Design review of a minibinder against a UPF0303 protein

Target, UPF0303 protein SAMN05216303_1011029 from Burkholderiales (possibly one domain of it): MPETEKSLLQELLRQEEALQFSHFSNAIALDLGLGIVRAAERASQAVLVDIRFGDLQLFQHAMEGTNPDNVDWVRRKNNVVRRFARSSFYMGTLYRSKGTDFDTATGLDPREYAAHGGAFPLRIRGAGLVGTVTVSGLPQAEDHALAVAVLKTLV

Starting binder, 87 residues: GLSPAEKFKLKAKAIAQKRGKRFLKALGYSKKDQDAIIQLFIDLVDKSDNAEELLNAIHTAVKNKKIPDTSALIVVIVALAVDGKKH

Modelled complex:
């Protein structure tokens, strides 16, 4: 269990280093959001997708079958990325690799923070963390993987 | 029963066949390409006793262009082999 989590951590760090933009725009955010929605449609999956640049909402779409609880998951996952500058999957995996969990180890309010896969940092090389791309509606590894796979086509 | 390595292999193959294939469908791969890519992953799973060995084998295969760079699929297969809970 901790050994598998440690191996997963290495992969997650590699993703965050590799998947950064050389340039970013509102049009790229629209392509990213639509790309994720179209990917979910192809697999008959329902997700809520959210993309933010700082406090500016650049994209949000709620596919049929999602509900306000998905919006709250997005907010709480985003709070992890904003606070720790790591994906929400990385932060959950980090503490599991130490034999504990994020909520216990950090003492942060689970009503405000959800260290579960699905929120990924948007970074621009040379500028650092500028926003988030977030998916809610699937098992956490799949929420994460969907965002990352589409992001990879646009960086 | 089964050893930890045997349990890992069985679970990783099952995840690849169902959830991994569905993920490739999401990425727009044809059914033929889905089947071919999943078989390549299964071949690597058979050579791997744990998640660390599988990740290394996949990274090597991607570097050598033996499989497409679907590194997000690696995360799905490995994570769900350990924990499949939905959030």
């Amino acid at each position: 269990m901790p050994e598998t989590e440690k191996s997963l951590l290495q992969e997650l760090l590699r993703q965050e280093e590799a998947l950064q933009f050389s340039h970013f725009s509102n049009a790229i955010a629209l392509d990213l959001g639509l790309g994720i929605v179209r990917a979910a449609e192809r697999a008959s999956q329902a997700v809520l997708v959210d993309i933010r640049f700082g406090d500016l909402q650049l994209f949000q779409h709620a596919m049929e079958g999602t509900n306000p609880d998905n919006v709250d998951w997005v907010r709480r996952k985003n709070n992890v990325v904003r606070r720790f500058a790591r994906s929400s999957f990385y932060m959950g995996t980090l503490y599991r690799s130490k034999g504990t969990d994020f909520d216990t180890a950090t003492g942060l309010d689970p009503r405000e923070y959800a260290a579960h896969g699905g929120a990924f940092p948007l970074r621009i090389r040379g500028a650092g963390l500028v926003g988030t791309v977030t998916v809610s509606g699937l098992p956490q590894a799949e929420d994460h993987a969907l965002a990352v796979a589409v992001l990879k086509t646009l960086v | 029963g089964l050893s930890p390595a045997e349990k890992f292999k069985l679970k990783a193959k099952a995840i690849a066949q169902k959830r991994g294939k569905r993920f490739l469908k999401a990425l727009g791969y044809s059914k033929k390409d889905q089947d071919a890519i999943i078989q390549l992953f299964i071949d690597l799973v058979d050579k791997s006793d744990n998640a660390e060995e599988l990740l290394n084998a996949i990274h090597t295969a991607v570097k050598n262009k033996k499989i497409p760079d679907t590194s997000a699929l690696i995360v799905v297969i490995v994570a769900l082999a350990v924990d499949g809970k939905k959030h």

The site was mostly helical. Binder helix 1 lay against target residues 39–45 and the helix carrying Glu142, Ala145 and Ala149. Helix 3 met the target's N-terminal helix, helix 4 ran from target Lys152 to Phe89, and the tail reached target Trp73, His116 and Gln140.

Nothing here was measured; every structure and outcome is a prediction. Mutations are all in the binder, and each mutant was built on and compared with the reference, the best design up to that point.

Mutant 1. Arg19Tyr + Lys85Pro. Arg19 in helix 1 formed a salt bridge with target Glu142, while Lys85 in the tail grazed target Pro139 and Gln140. Predicted binding strength seemed level with the reference. Tyr19 still packed against Glu142, and Pro85 made no lasting contact. Binder Arg22 took over the salt bridge, which may have covered for the missing charge.

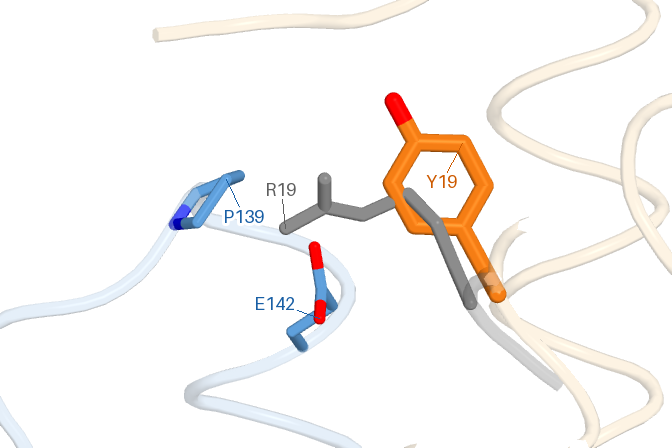
Arg19Tyr beside target Pro139 and Glu142, with the old side chain gray, the new one orange and target residues blue. Throughout, dashed lines are the polar contacts of just the one model drawn; the text counts only contacts that most of the models share.

Mutant 2. Glu52Asp + His87Arg. Glu52 in helix 3 brushed target Ser7, and the terminal His87 rested against target Trp73, His116 and Gln140. Binding was expected to stay about level. Asp52 hydrogen-bonded to Ser7. Arg87 kept the packing and added hydrogen bonds to target Lys77, His116 and residues 136–138, mostly through its backbone. These may have only repaid the cost of displacing water.

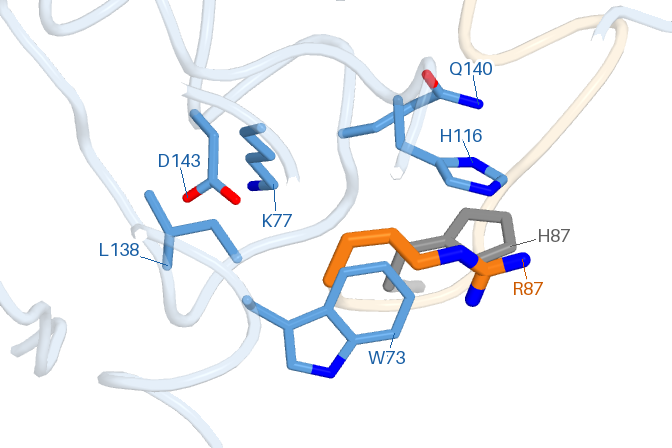
His87Arg among target Trp73, Lys77, His116 and Gln140.

Mutant 3. His59Phe + His87Tyr. His59 in helix 3 hydrogen-bonded to target Glu11, and His87 lay by target Trp73, His116 and Gln140. The pair was predicted to be binding-neutral. The pose shifted, and Phe59, unable to donate a hydrogen bond, merely leaned on Glu11. Tyr87 retained its neighbours and gained backbone hydrogen bonds, so a loss and a gain may have cancelled.

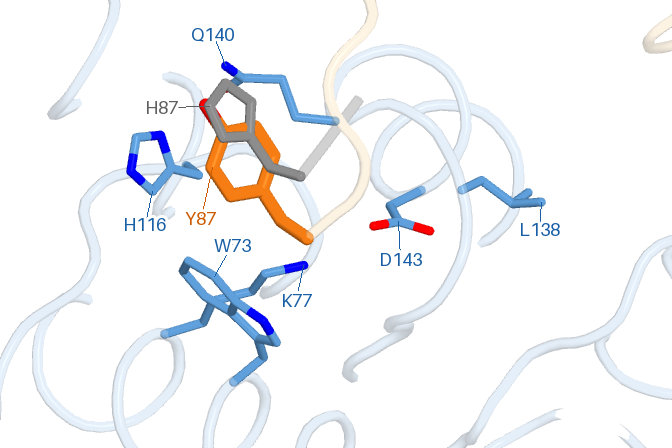
His87Tyr with target Trp73, His116, Leu138 and Gln140.

Mutant 4. Lys25Gln + Val78Asn. Lys25 in helix 1 lay against target Arg42, and Val78 in helix 4 skimmed target Thr4. What followed for modelled binding was impairment. Gln25 hydrogen-bonded to the Arg42 backbone and met target Ala43, while Asn78 had no stable partner. The contacts explained little, though asparagine, a poor helix former, may have unsettled helix 4.

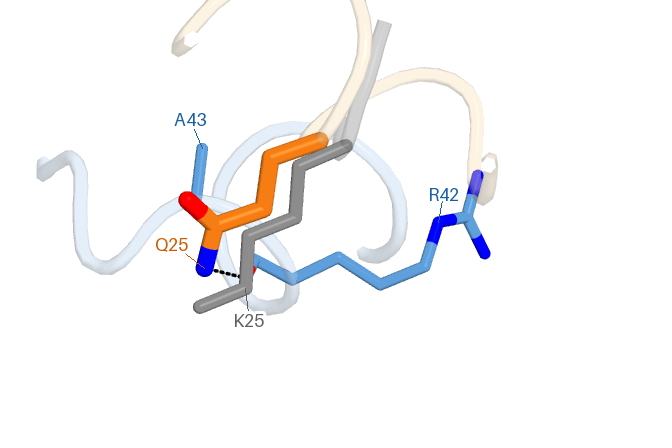
Lys25Gln next to target Arg42 and Ala43.

Mutant 5. Arg22Gly + Glu52Trp. Arg22 in helix 1 hydrogen-bonded to the backbone of target Ala43 and packed against target Gln45; Glu52 sat at the edge of target Ser7. The mutations greatly loosened predicted binding. Gly22 lost both interactions, while Trp52 settled against Ser7. Removing an anchoring side chain and putting flexible glycine in a helix was the likelier cause, although the tryptophan could have contributed.

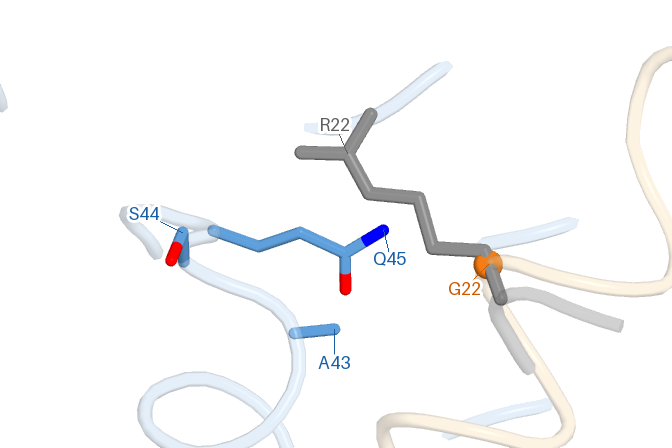
Arg22Gly opposite target Ala43, Ser44 and Gln45.

Mutant 6. Leu27Asp + Val75Leu. Leu27 in helix 1 covered target Ala149, and Val75 in helix 4 contacted target Phe89. Predicted binding strength seemed far below the reference. Asp27 scarcely reached Ala149, which binder Phe23 also left, and Leu75 gave up Phe89 for glancing contact with target His144 and Ala145. A carboxylate probably suited the nonpolar Ala149 patch poorly, but both positions had lost packing.

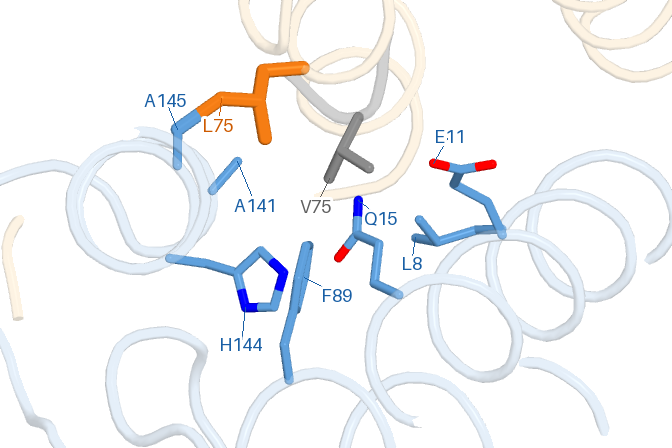
Val75Leu near target Phe89, His144 and Ala145.

Mutant 7. Arg19His + Asp69Gln. Both old residues made salt bridges, Arg19 with target Glu142 and Asp69, in helix 4, with target Lys152. Binding was expected to decrease sharply. The pose moved, His19 hydrogen-bonded to Glu142, and Gln69 lost hold of the target. Unlike in mutant 1, no replacement bridge appeared, so losing both charge pairs was a plausible cause.

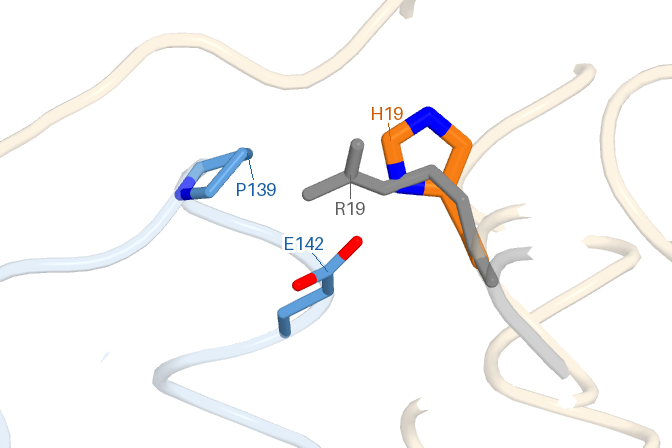
Arg19His facing target Pro139 and Glu142.

Mutant 8. Phe23Ala + Ala72Tyr. Phe23 in helix 1 and Ala72 in helix 4 both packed against target Ala145 and Ala149. The combination was a predicted loss for binding. Ala23 no longer reached the target, and Tyr72 held only Ala149. Alanines leave a shallow nonpolar surface for a partner to cover, and a ring supplied from the other helix apparently could not replace Phe23.

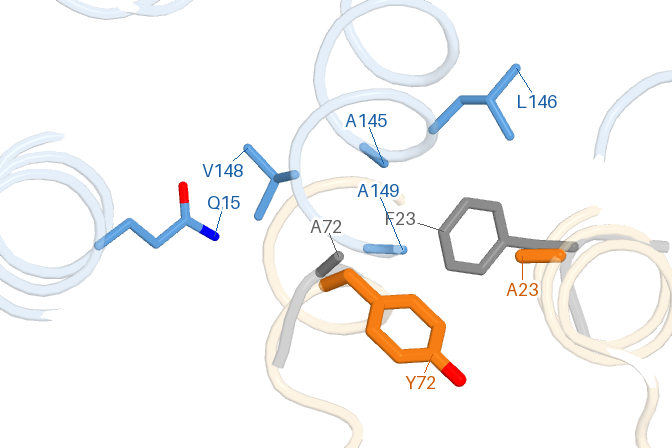
Phe23Ala + Ala72Tyr over target Ala145, Leu146, Val148 and Ala149.

Mutant 9. Leu27Met + Val76Leu. Leu27 contacted target Ala149, and Val76 in helix 4 lay against target Glu142. The modelled result was no net effect on binding. Met27 stayed on Ala149, and Leu76 extended its contact to target Ala141. Set beside mutant 6, this suggested that nonpolar character mattered more than exact shape at position 27.

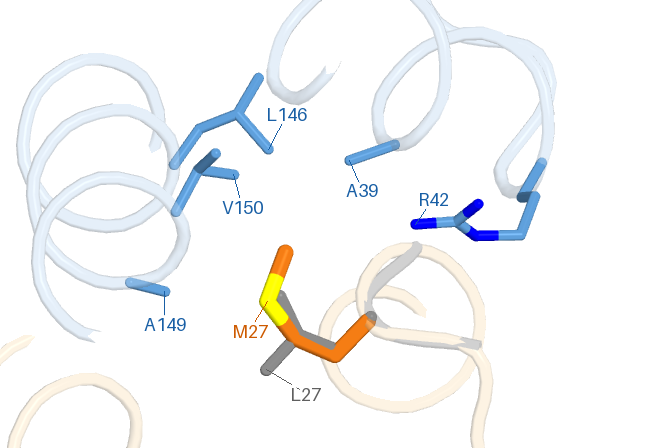
Leu27Met by target Ala39, Leu146 and Ala149.

Mutant 10. Arg19His + Ala51Arg. Arg19 paired with target Glu142, and Ala51 in helix 3 sat against target Thr4. The mutations loosened binding in the prediction. His19 hydrogen-bonded to Glu142, and Arg51 to the Thr4 backbone. Binder Arg22 picked up the salt bridge, as in mutant 1, so the cost may have come from a bulky charge at position 51 or from histidine's poorer packing.

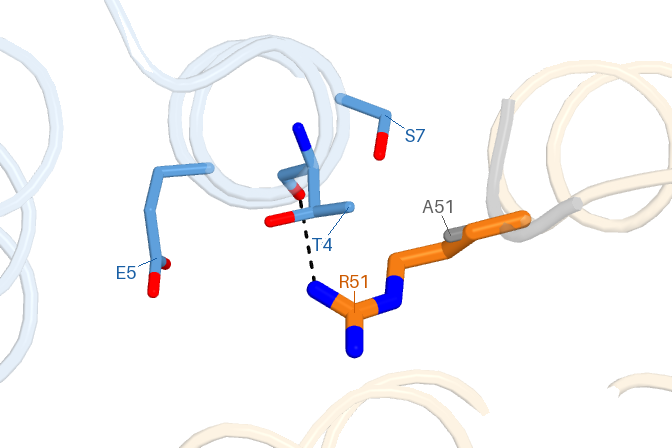
Ala51Arg alongside target Thr4, Glu5 and Ser7.

Mutant 11. Leu55Met + Val75Glu. Leu55 in helix 3 touched target Ser7, and Val75 touched target Phe89. Computed binding strength seemed lower than for the reference. Met55 spread onto target Leu8 and Glu11, while Glu75 exchanged Phe89 for a hydrogen bond to target Gln15. Both substitutions at position 75 had now lost Phe89 in weaker mutants, hinting that this nonpolar contact was worth keeping.

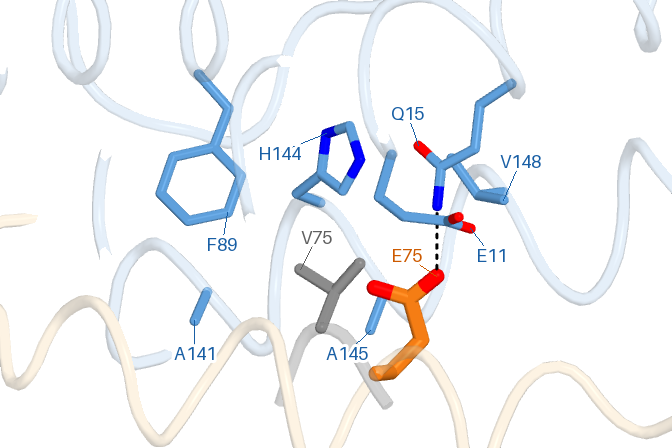
Val75Glu amid target Glu11, Gln15, Phe89 and His144.

Mutant 12. Leu80Gly + Val82Asp. Leu80 in helix 4 packed against target Glu142, and Val82 in the following loop just reached target Thr4. Binding was expected to increase, and this mutant became the reference. Gly80 made no persistent contact, but Asp82 now lay against target Gln140. Binder Ile74 and Val75 gained target Glu11 and His144, respectively. Less bulk may have let helix 4 resettle while aspartate found a polar partner; the effects were not separated.

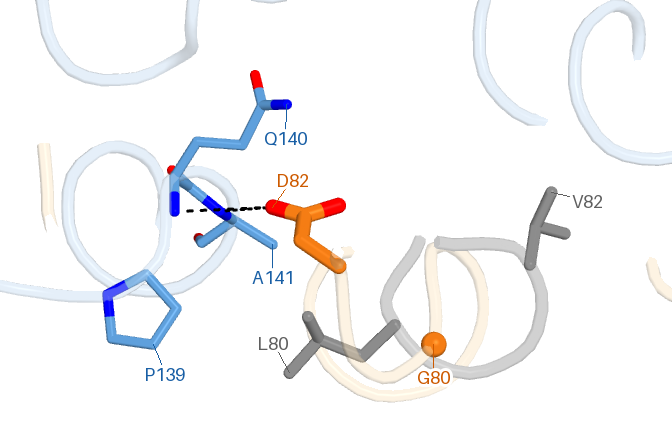
Leu80Gly + Val82Asp near target Pro139, Gln140 and Ala141, with the old binder laid onto the new pose.

Mutant 13. Leu73Asn + His87Tyr. Binder Leu73 in helix 4 had no regular target contact. His87 packed against target Trp73, His116 and Gln140, now with hydrogen bonds to His116 and through its backbone. The pair was a predicted gain for binding and was carried forward as the reference. In a shifted pose, Asn73 hydrogen-bonded to target Gln15 and contacted target Ala145, while binder Ala72 left the alanine patch. Tyr87 kept the packing and backbone bonds but lost the bond to His116. The new amide pairing offered the readiest explanation, though neither mutation was tested alone.

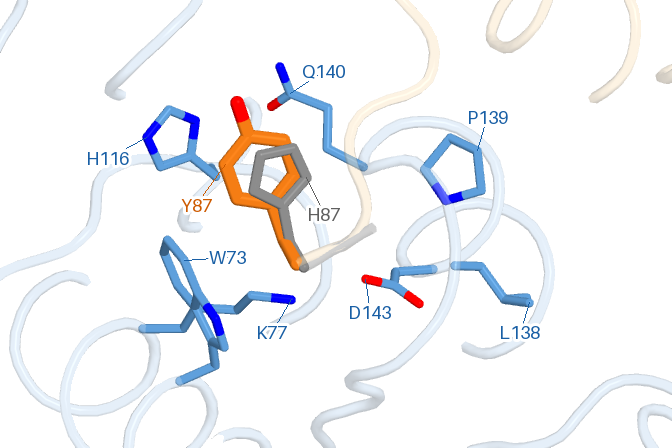
His87Tyr surrounded by target Trp73, Lys77, His116 and Gln140.

Mutant 14. Leu55Gln + Asn73Gln. Leu55 lay across target Ser7 and Glu11, while Asn73 engaged target Gln15 and Ala145. No net effect on binding was predicted. Gln55 kept its packing and hydrogen-bonded to the Ser7 backbone. Gln73 kept both partners and reached target Val148, although binder Leu27 slipped off target Ala149. Either amide length appeared able to serve Gln15.

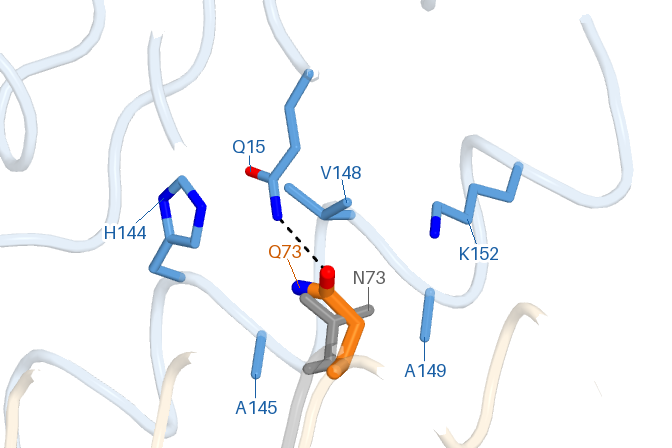
Asn73Gln near target Gln15, Ala145 and Val148.

Mutant 15. Arg19Phe + Arg22Met. Arg19 held the salt bridge to target Glu142, while Arg22 hydrogen-bonded to the backbone of target Ala43 and Ser44 and touched target Gln45. The mutations greatly loosened modelled binding. Phe19 and Met22 retained only packing, on Glu142 and Gln45 respectively. Mutant 1 had tolerated a ring at position 19, but here no Arg22 remained to compensate, and the backbone hydrogen bonds vanished too.

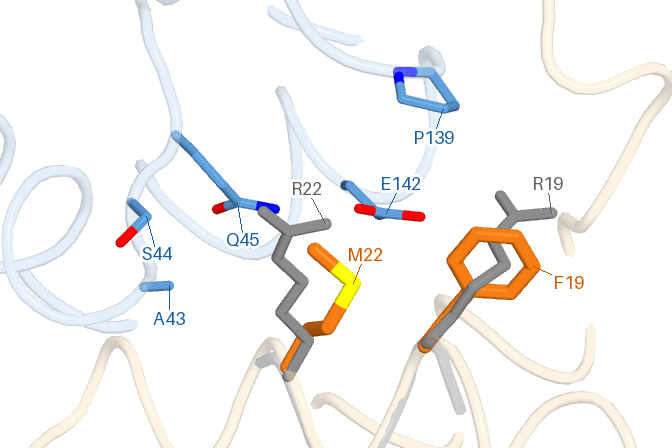
Arg19Phe + Arg22Met opposite target Ala43, Ser44, Gln45 and Glu142.

Mutant 16. Lys25Gln + Lys85Leu. Lys25 rested on target Arg42 and Ala43, and Lys85 loosely bordered target Trp73 and residues 138–140. Predicted binding strength seemed level with the reference. Gln25 again hydrogen-bonded to the Arg42 backbone, and Leu85 stayed peripheral. This pointed to Val78Asn as the liability in mutant 4, although the reference had since changed.

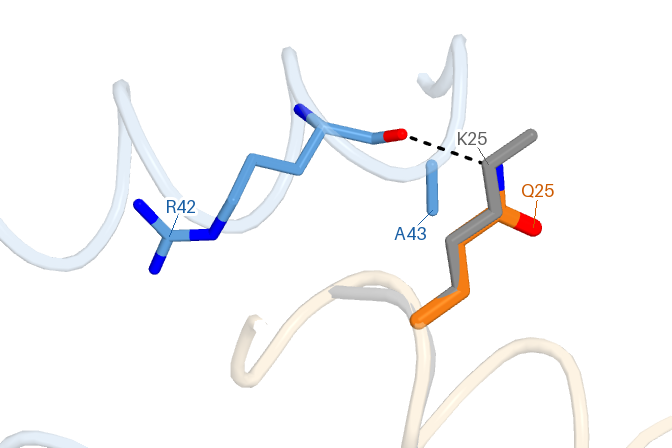
Lys25Gln against target Arg42 and Ala43.

Mutant 17. Arg22Lys + Gly80Ser. Arg22 bonded to the backbone of target Ala43 and Ser44, while Gly80 grazed target Leu8, Phe89 and Ala141. Binding was expected to stay level. Lys22 packed against Ala43 and target Gln45 without those hydrogen bonds, and Ser80 remained marginal. Alongside mutants 5 and 15, this suggested that a long, positive side chain mattered more than the bonds themselves.

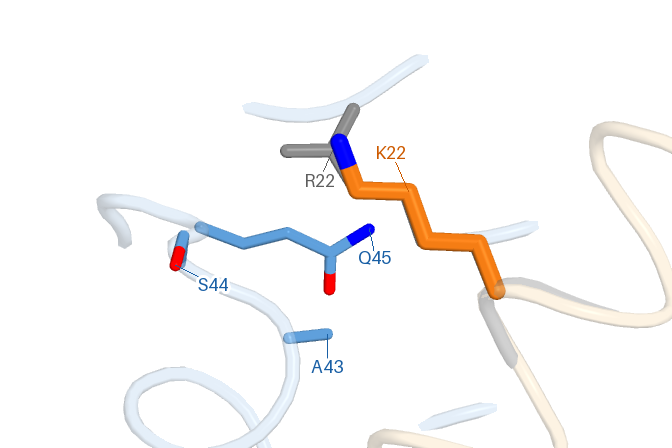
Arg22Lys beside target Ala43, Ser44 and Gln45.

Mutant 18. Ala79Glu + Asp82Ser. Ala79 in helix 4 contacted target Leu8, and Asp82 hydrogen-bonded to target Gln140. The pair was binding-neutral in the prediction. Glu79 kept Leu8 and added target Thr4, while Ser82 lost contact. The Gln140 bond, also absent in mutant 17, therefore looked dispensable.

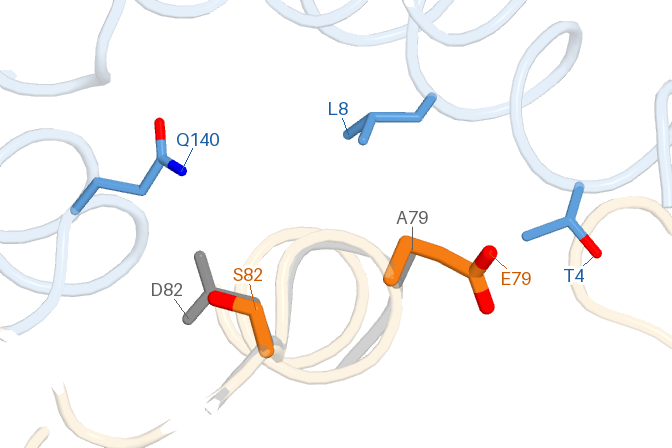
Ala79Glu + Asp82Ser with target Thr4, Leu8 and Gln140.

The best design was mutant 13, carrying Leu73Asn + Leu80Gly + Val82Asp + His87Tyr. Its interface was modelled with confidence, and its predicted binding was far better than that of the starting binder.

Final sequence: GLSPAEKFKLKAKAIAQKRGKRFLKALGYSKKDQDAIIQLFIDLVDKSDNAEELLNAIHTAVKNKKIPDTSANIVVIVAGADDGKKY

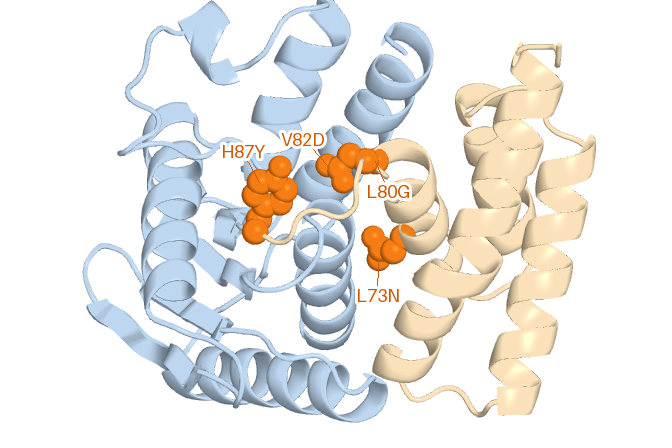
The final complex, with the target pale blue, the binder pale orange and side chains that differ from the start as orange spheres.

With mutations always tested in pairs, preferences at single positions remain inferences. The predictions favored positive charge on helix 1, with Arg19 facing target Glu142 and arginine or lysine at 22 beside target residues 43–45, together with Asp69 opposite target Lys152. They favored nonpolar cover for target Ala145 and Ala149, from Phe23 and leucine or methionine at 27. Target Phe89 also kept a nonpolar partner, first binder Val75 and finally Val76. The best designs had an amide at binder position 73 for target Gln15, a small residue at 80, and a polar one at 82. Tyr87 occupied the site by target Trp73, His116 and Gln140, which had also accepted histidine and arginine.

The predictions disfavored removing both helix 1 charges or both salt bridges, shrinking Phe23, and placing acids at 27 or 75. Glycine at 22, arginine at 51 and asparagine at 78 were also suspect. Extra hydrogen bonds alone were no reliable sign of tighter predicted binding.